Interviewer: What surface does this binder cover on its target, a DCC1-like thiol-disulfide oxidoreductase family protein from Gammaproteobacteria?

The target sequence: MTQQNNQTKVFFDGRCYICATEIAKLKERSTDLRFINIHAFKHLPKPKEVLLKQLYVQLPNNRWLLGLDANIYMWRNCGKIMLADFFSLPIIYPIAKKVYAWWANRRFNKLYQKLH

The starting 93-residue minibinder: QLLSLLSSSKTRKKIIAAAKFIAIVIAIMEVQDYILDNSPLYYYDDDDDDDDDDDYYFSPEQRRKIKEGIKILNELEKLLEAQIPYIFALLAA

Predicted starting complex, target first:
């Protein structure tokens, strides 16, 4: 489905207390981002489980950013420019990308895998 | 001994700054685990007014632990963000 709105969308896990709290703080700093609670949105552009595993940002040209890349974009658009620049440094970026992916997977397992 | 690098004031400041940054990151991750262990899943409802429905999902003990954890996390995040300009200044020198 093609979106006519040029607003960037940030998909967040509204049932994760840390995730929702951090997004709420960033929401106050930006009017250019649309923050979408994955659990409340009716027409998700990706499977719900995929969106819940880590941060996803949908750009107006239907490009996707995920993981650390989504976080860096979000920080830069919420006025946290030095934070975004630091994690974009050539030595920092690949390490931080792996650490985030590990943390996001661990978070998802803690919250959602207990039903096994 | 590689401690001869520690005799340089500029090198010592960079090493201390890196160690401090890493220590703050580790502390943040530990506090995040604490919050996750005490808030397994909660229902985010952004259309509620200011009534006590949020208290219904957590016990008083869980609410106290979560509040404590969030307060510590916010302080650690402020420290981390403050460290970044200092690191940039050290690298520019």
């Amino acid at each position: 489905m093609t979106q006519q709105n040029n607003q960037t969308k940030v998909f967040f896990d509204g049932r994760c207390y840390i995730c929702a709290t951090e997004i709420a703080k960033l929401k106050e700093r930006s009017t250019d981002l649309r923050f979408i609670n994955i659990h409340a949105f009716k027409h998700l552009p990706k499977p719900k489980e995929v969106l819940l595993k880590q941060l996803y940002v949908q750009l107006p040209n239907n490009r996707w950013l995920l993981g650390l890349d989504a976080n860096i974009y979000m920080w830069r658009n919420c006025g946290k420019i030095m934070l975004a620049d630091f994690f974009s440094l050539p030595i920092i970026y690949p390490i931080a990308k792996k650490v985030y992916a590990w943390w996001a997977n661990r978070r998802f397992n803690k919250l959602y895998q207990k039903l096994h | 001994q590689l401690l001869s690098l520690l005799s340089s004031s500029k090198t010592r400041k960079k090493i201390i700054a890196a160690a401090k940054f890493i220590a703050i990151v580790i502390a943040i991750m530990e506090v995040q685990d604490y919050i996750l262990d005490n808030s397994p899943l909660y229902y985010y409802d952004d259309d509620d007014d200011d009534d006590d429905d949020d208290d219904y999902y957590f016990s008083p003990e869980q609410r106290r632990k979560i509040k404590e954890g969030i307060k510590i996390l916010n302080e650690l995040e402020k420290l981390l963000e403050a460290q970044i300009p200092y690191i940039f200044a050290l690298l520019a020198a």

Designer: It spans the target's Arg15 to Lys25, a hydrophobic patch around Met82 and Phe86, and the stretch from Trp102 to Tyr112. The structures and binding effects we discuss are all computed, not measured.

Interviewer: In the binder's first helix, Met29 rests on target Trp102 and Ile35 on target Ile18. Met29Ala with Ile35Leu would impair recognition. True?

Designer: Not true; predicted recognition stays steady, and the starting design remains the baseline. Ala29 has no lasting contact, while Leu35 still meets Ile18, suggesting that the methionine contact is dispensable.

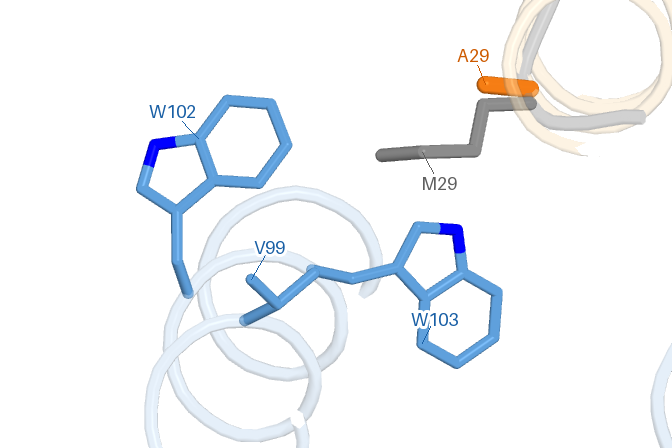
Met29Ala near target Val99, Trp102 and Trp103, with the old side chain gray, the new one orange and target residues blue. Only one of the repeated predictions is pictured each time, with dashes for its possible hydrogen bonds; a bond that most other predictions lack is treated as absent in the text.

Interviewer: Further along, Leu36 lies against target Ile18, Arg107, Lys110 and Leu111, and Asp37 forms a salt bridge with Lys110. Should the Leu36Met, Asp37Ser mutant bind worse?

Designer: No, about the same in the prediction, so neither is kept. Met36 retains all but Arg107, Ser37 only grazes Lys110, and binder Tyr44 picks up target Phe12. Another flexible hydrophobic residue seems acceptable at 36.

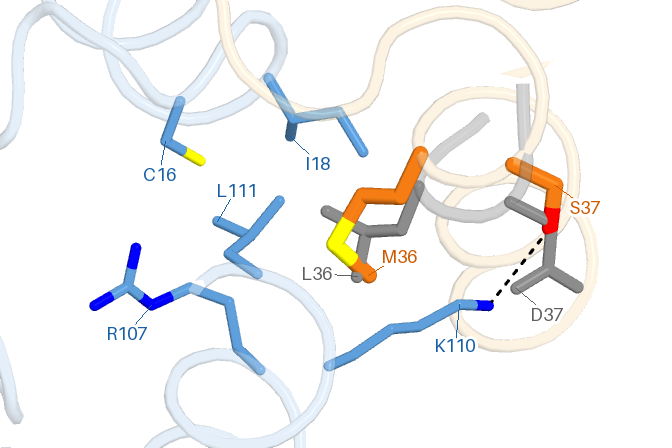
Leu36Met and Asp37Ser beside target Ile18, Arg107, Lys110 and Leu111.

Interviewer: Gln32, in that helix, contacts target Ile18 and Trp103, hydrogen-bonding to the latter. Asp49, in a loop, has no stable partner. Should I expect Gln32Ser with Asp49Tyr to change binding?

Designer: Yes, for the better as modelled, and this becomes the baseline. Ser32 still touches Trp103, Tyr49 reaches target Ala20, and binder Met29 gains target Val99. A smaller residue may let the helix settle, or the new ring may add useful surface; their effects can't be separated.

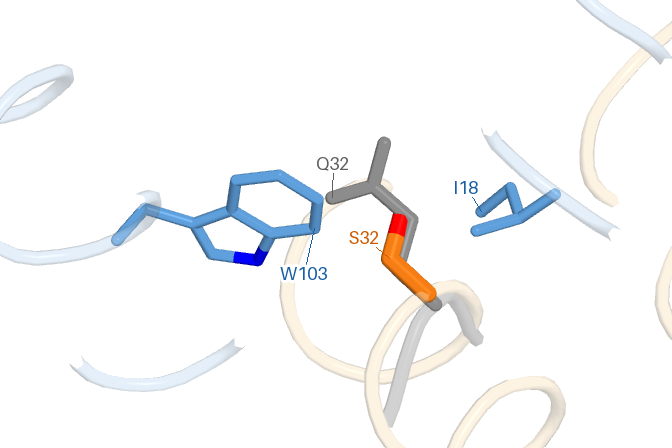
Gln32Ser beside target Ile18 and Trp103.

Interviewer: Asp45, in the same loop, has no regular partner either. Would Asp45Tyr impair recognition?

Designer: No, computed recognition holds level, and the baseline stands. The ring finds no steady contact, which probably explains why it adds nothing. Binder Tyr42 loses a backbone hydrogen bond with target Arg15.

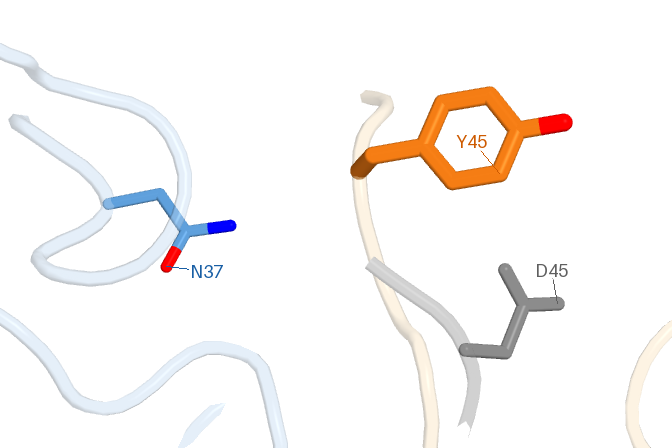
Asp45Tyr near target Asn37, with the old binder overlaid on the new pose.

Interviewer: Asp45Asn changes that free aspartate, alongside Ile70Val in the third helix, where isoleucine contacts target Tyr17 and Thr21. Should this mutant bind worse?

Designer: No, it should bind about as well, and is set aside. Asn45 stays unengaged and Val70 only skims Tyr17, so the isoleucine's extra reach appears nonessential.

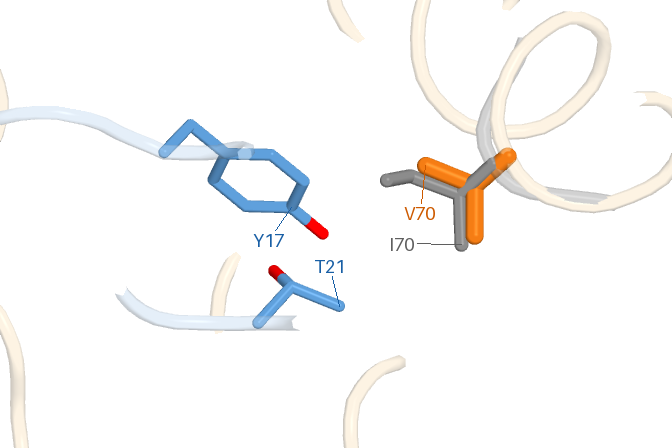
Ile70Val beside target Tyr17 and Thr21.

Interviewer: Back to Leu36, among target Ile18, Arg107, Lys110 and Leu111. Does Leu36Glu leave binding intact or change it?

Designer: It changes predicted binding for the worse, so leucine stays. Glu36 holds only Ile18 and Leu111, forming no salt bridge with the basic residues. Binder Met29, Ser32 and Tyr42 also lose contacts. Since methionine is tolerated, the likely cost is putting a charge against hydrophobic side chains.

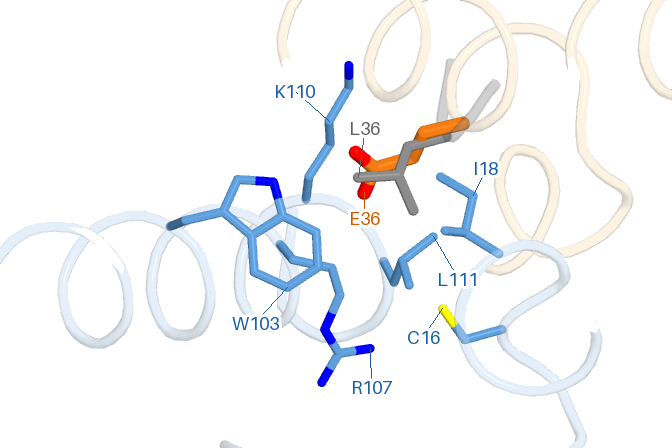
Leu36Glu amid target Ile18, Trp103, Arg107, Lys110 and Leu111.

Interviewer: Loop residue Tyr42 leans on target Arg15 and makes that backbone hydrogen bond. Tyr42His would impair recognition. True?

Designer: Not true; modelled recognition is similar, and we keep the baseline. His42 makes no persistent contact, suggesting that this attachment contributes little in the present pose.

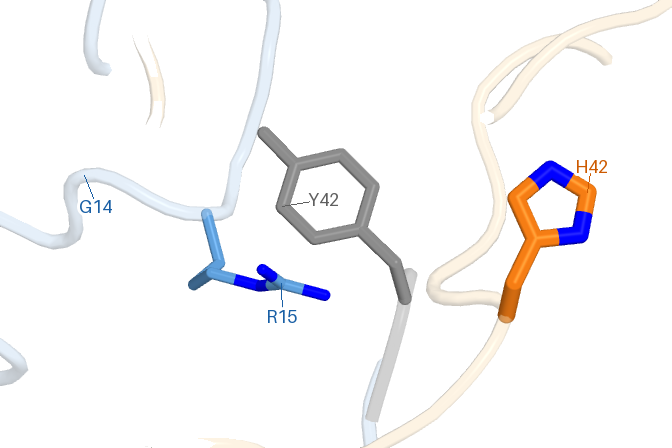
Tyr42His near target Gly14 and Arg15.

Interviewer: Asp54, in the second helix, touches and hydrogen-bonds to target Tyr17. Should Asp54Trp bind worse than the baseline?

Designer: No, about equally by prediction, so it isn't adopted. The pose moves and Trp54 lies against target Arg15. Binder Asp33 trades its salt bridge to target Lys110 for simple contact, while binder Met29 and Tyr42 each lose an interaction. Gains and losses may cancel.

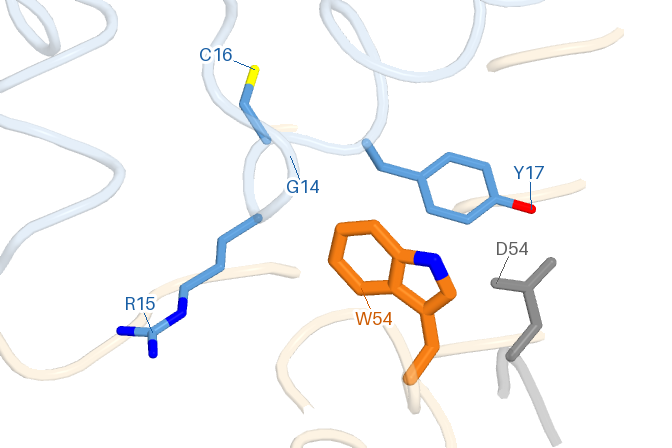
Asp54Trp beside target Arg15, Cys16 and Tyr17.

Interviewer: Asp33, in the first helix, forms salt bridges with target Arg106 and Lys110. Phe88, in the third, covers target Met82, Asp85, Phe86 and Leu89. What should I expect from Asp33Gln with Phe88Val?

Designer: Weaker predicted binding, so both are dropped. Gln33 hydrogen-bonds to both basic residues, and binder Ser32 gains a hydrogen bond to target Trp103, but Val88 scarcely reaches Phe86. Lost charge pairing, lost hydrophobic coverage or both could be responsible.

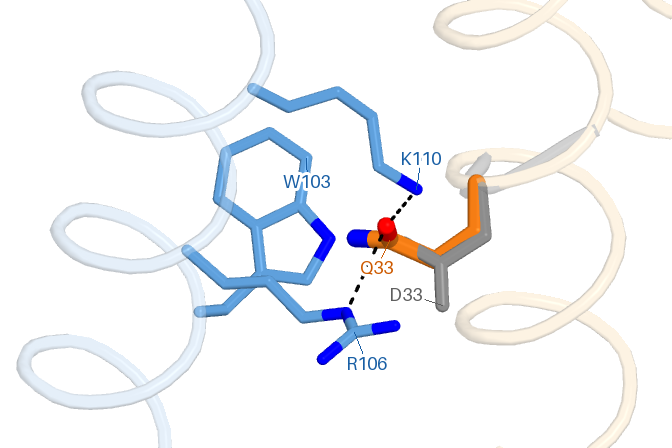
Asp33Gln beside target Trp103, Arg106 and Lys110.

Interviewer: In the third helix, Leu73 touches target Ile18, and Glu77 pairs with target Lys25 while sitting near the like-charged Glu22. Would Leu73Phe with Glu77Gln impair recognition?

Designer: No, predicted recognition holds, and the baseline is unchanged. Phe73 contacts Ile18 and Glu22; Gln77 hydrogen-bonds to Glu22 and Lys25. Removing an attraction and a repulsion together may balance out. Contacts also rearrange along the binder's first helix.

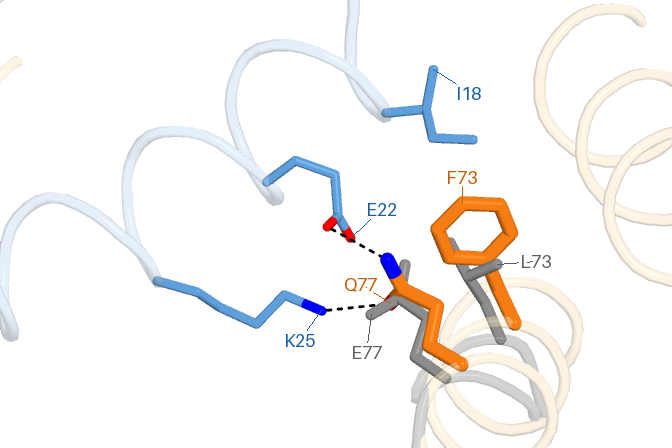
Glu77Gln and Leu73Phe beside target Ile18, Glu22 and Lys25.

Interviewer: Loop residue Leu41 nestles against target Arg15, Leu111 and Tyr112. Should the Leu41Gln mutant bind worse?

Designer: No, it is predicted to bind better, and becomes the baseline. The pose shifts and Gln41 hydrogen-bonds to target Gln113. Binder Tyr42 now contacts target Tyr112 and forms backbone-to-backbone hydrogen bonds with target Leu111 and Gln113. This pairing with the target's tail plausibly outweighs the losses: Tyr42's bond to Arg15, binder Asp33's salt bridge to target Lys110, and binder Met29's contact with target Val99.

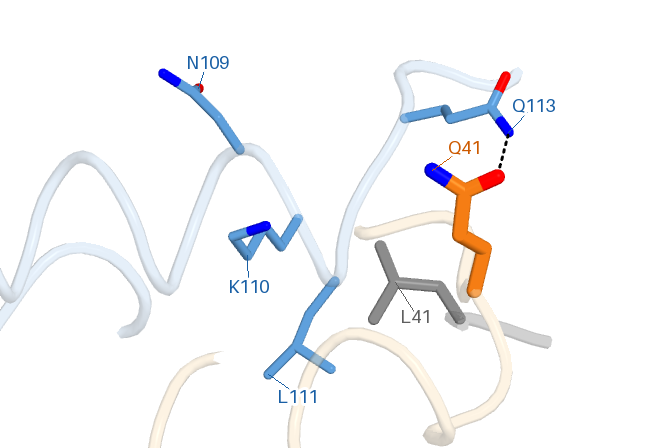
Leu41Gln near target Lys110, Leu111 and Gln113, with the old binder overlaid on the new pose.

Interviewer: Glu77 still sits between target Glu22 and Lys25. Does Glu77Leu leave binding intact?

Designer: Intact, as computed, and it isn't retained. Leu77 only brushes both, again consistent with offsetting charges. Binder Met29 moves from target Trp102 to Trp103.

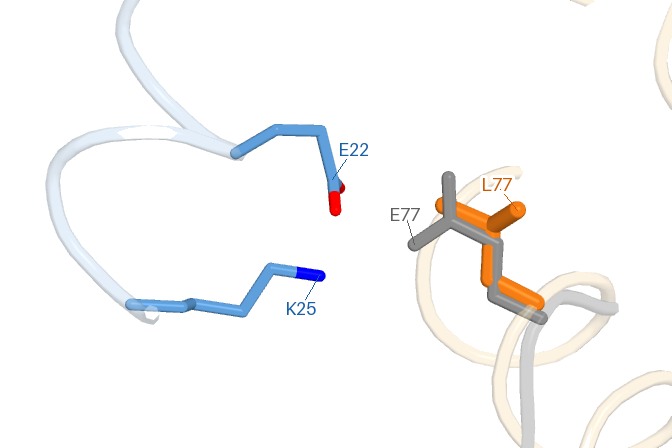
Glu77Leu beside target Glu22 and Lys25.

Interviewer: In the loop, Ser39 grazes target Leu111, and Asp45 now touches target Leu115 and hydrogen-bonds to its backbone. Ser39Asn with Asp45Glu would impair recognition. True?

Designer: Not true; it stays level in the model, and the baseline remains. Asn39 contacts Leu111 and hydrogen-bonds to the backbone of target Arg15 and Tyr17. However, Glu45 nearly leaves Leu115, and binder Tyr44 loses its backbone bond with target Gln113, possibly an even trade.

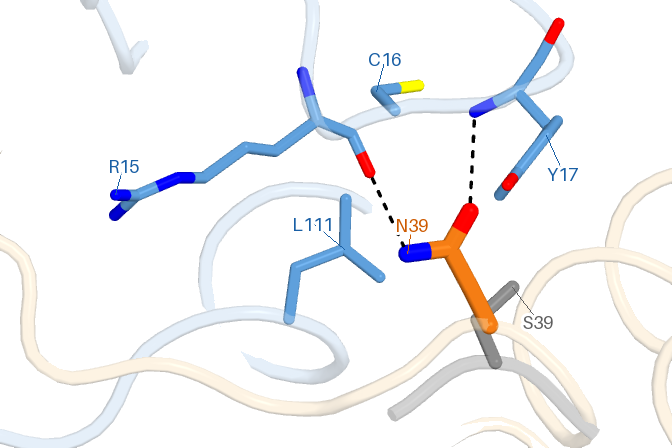
Ser39Asn beside target Arg15, Tyr17 and Leu111.

Interviewer: Loop residue Asp50 just reaches target Arg15 and His39, while Asn74 in the third helix hydrogen-bonds to target Lys25. Should Asp50Glu with Asn74Glu bind worse?

Designer: No, similar binding is expected, so neither is kept. Glu50 has no stable partner, and Glu74 only skims target Thr21 and Lys25. A nearby opposite charge doesn't guarantee a salt bridge.

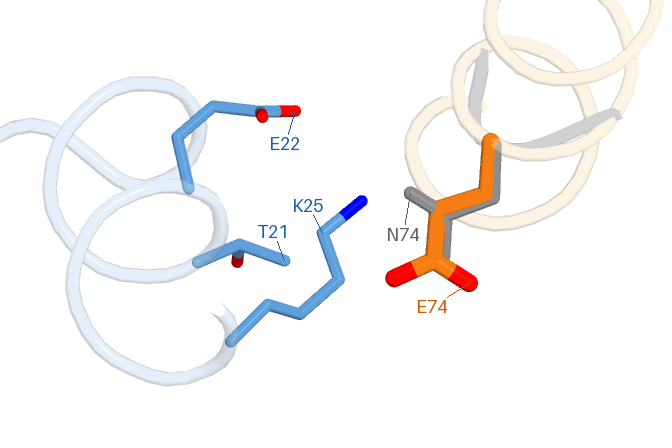
Asn74Glu beside target Thr21, Glu22 and Lys25.

Interviewer: Phe88 covers target Met82, Asp85, Phe86 and Leu89. Should I expect Phe88Ile to change binding?

Designer: No, predicted binding is intact, and phenylalanine stays. Ile88 retains Met82 and Phe86, though binder Ile84 loses target Leu83. The ring seems unnecessary if those two are reached. Valine falls short of that, but its paired mutation leaves the blame uncertain.

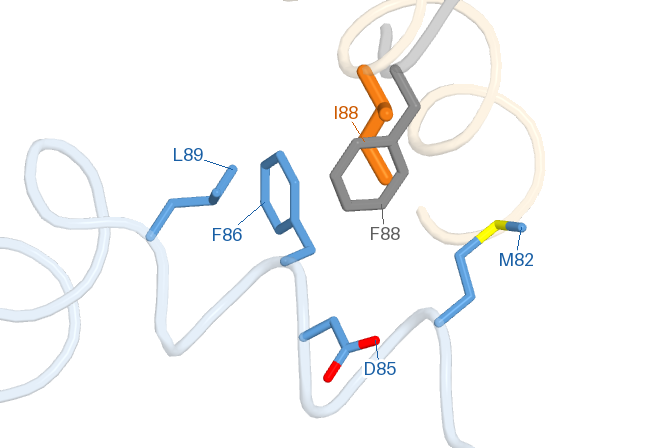
Phe88Ile beside target Met82, Asp85, Phe86 and Leu89.

Interviewer: Ser39 has only its faint contact with target Leu111. Would Ser39Gln impair recognition?

Designer: No, modelled recognition stays steady, and the baseline holds. Gln39 hydrogen-bonds to the backbone of target Arg15 and Tyr17 and contacts Tyr17 and Leu111. The added contacts don't explain the flat result; perhaps the bonds merely replace ones to water.

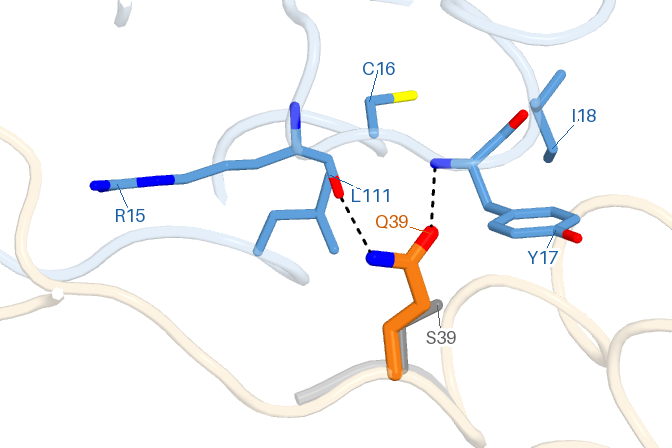
Ser39Gln beside target Arg15, Tyr17 and Leu111.

Interviewer: Tyr42 now rests on target Arg15 and Tyr112, its backbone paired with target Leu111 and Gln113. Should Tyr42Arg bind worse?

Designer: No, about the same by prediction, and it isn't adopted. Arg42 preserves all those contacts despite Arg15's like charge, and binder Gln41 and Tyr44 gain hydrogen bonds. The backbone probably matters more here than the side chain.

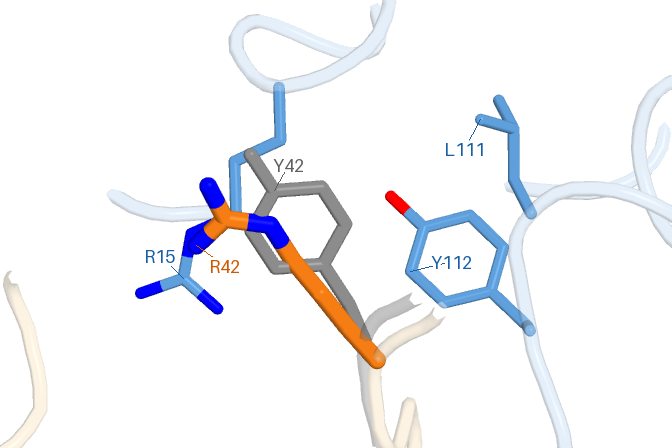
Tyr42Arg beside target Arg15, Leu111 and Tyr112.

Interviewer: Glu81, in the third helix, forms a salt bridge with target Lys80. Does Glu81Arg leave binding intact?

Designer: Yes, in the prediction, and the baseline stays. Arg81 puts a positive charge near Lys80, with small contact gains and losses elsewhere. Water may screen this pair enough that its charges matter little.

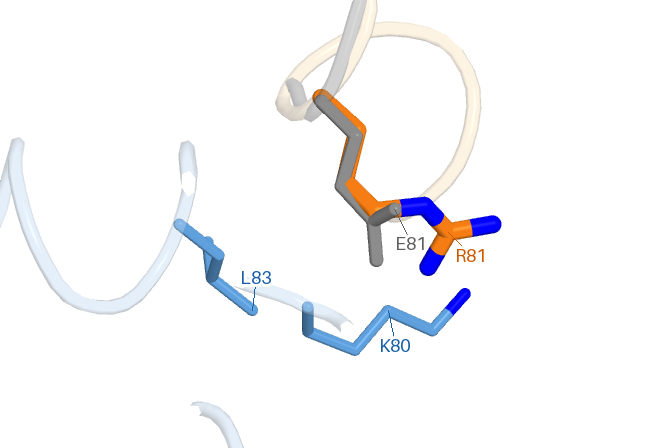
Glu81Arg near target Lys80 and Leu83.

Interviewer: Loop residue Pro40 grazes target Leu111, and Leu73 contacts target Ile18. Pro40Glu with Leu73Met would impair recognition. True?

Designer: Not true; computed recognition is comparable, and neither is kept. Glu40 brushes target Lys110 and Met73 retains Ile18. The pose shifts, and binder Tyr42 loses target Arg15, Tyr112 and its backbone bond with Leu111. The contacts don't explain why that is tolerated.

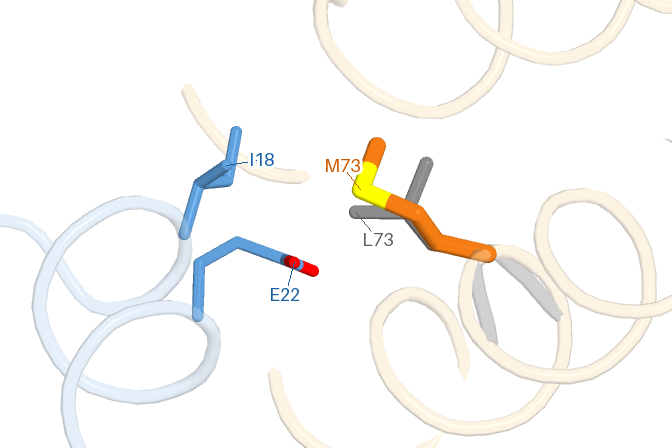
Leu73Met beside target Ile18 and Glu22.

Interviewer: Which design comes out best overall?

Designer: The one carrying Gln32Ser, Leu41Gln and Asp49Tyr. It is predicted to bind far better than the start, with a confidently modelled interface.

Its sequence: QLLSLLSSSKTRKKIIAAAKFIAIVIAIMEVSDYILDNSPQYYYDDDDYDDDDDDYYFSPEQRRKIKEGIKILNELEKLLEAQIPYIFALLAA

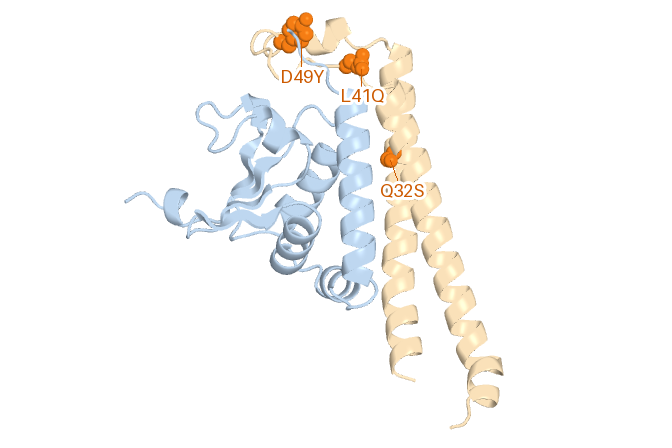
The final complex, with the target pale blue, the binder pale orange and side chains that differ from the start as orange spheres.

Interviewer: So what does this target want from a binder?

Designer: The predictions favor a hydrophobic residue at binder position 36, leucine or methionine, against target Ile18 and Leu111. They favor glutamine over leucine at 41, with binder residues 42 to 46 running along the target's tail and Tyr42 and Tyr44 pairing through their backbones. Serine at 32 and tyrosine at 49 are supported only together.

Target Met82 and Phe86 are covered by phenylalanine or isoleucine at binder position 88, within a hydrophobic cluster whose Phe21, Ile84 and Ile87 remain untested. The binder's charges at 77 and 81 look negotiable, and extra hydrogen bonds at 39 bring no predicted gain. The things to avoid are glutamate at 36, and neutralizing Asp33 while shrinking Phe88 to valine.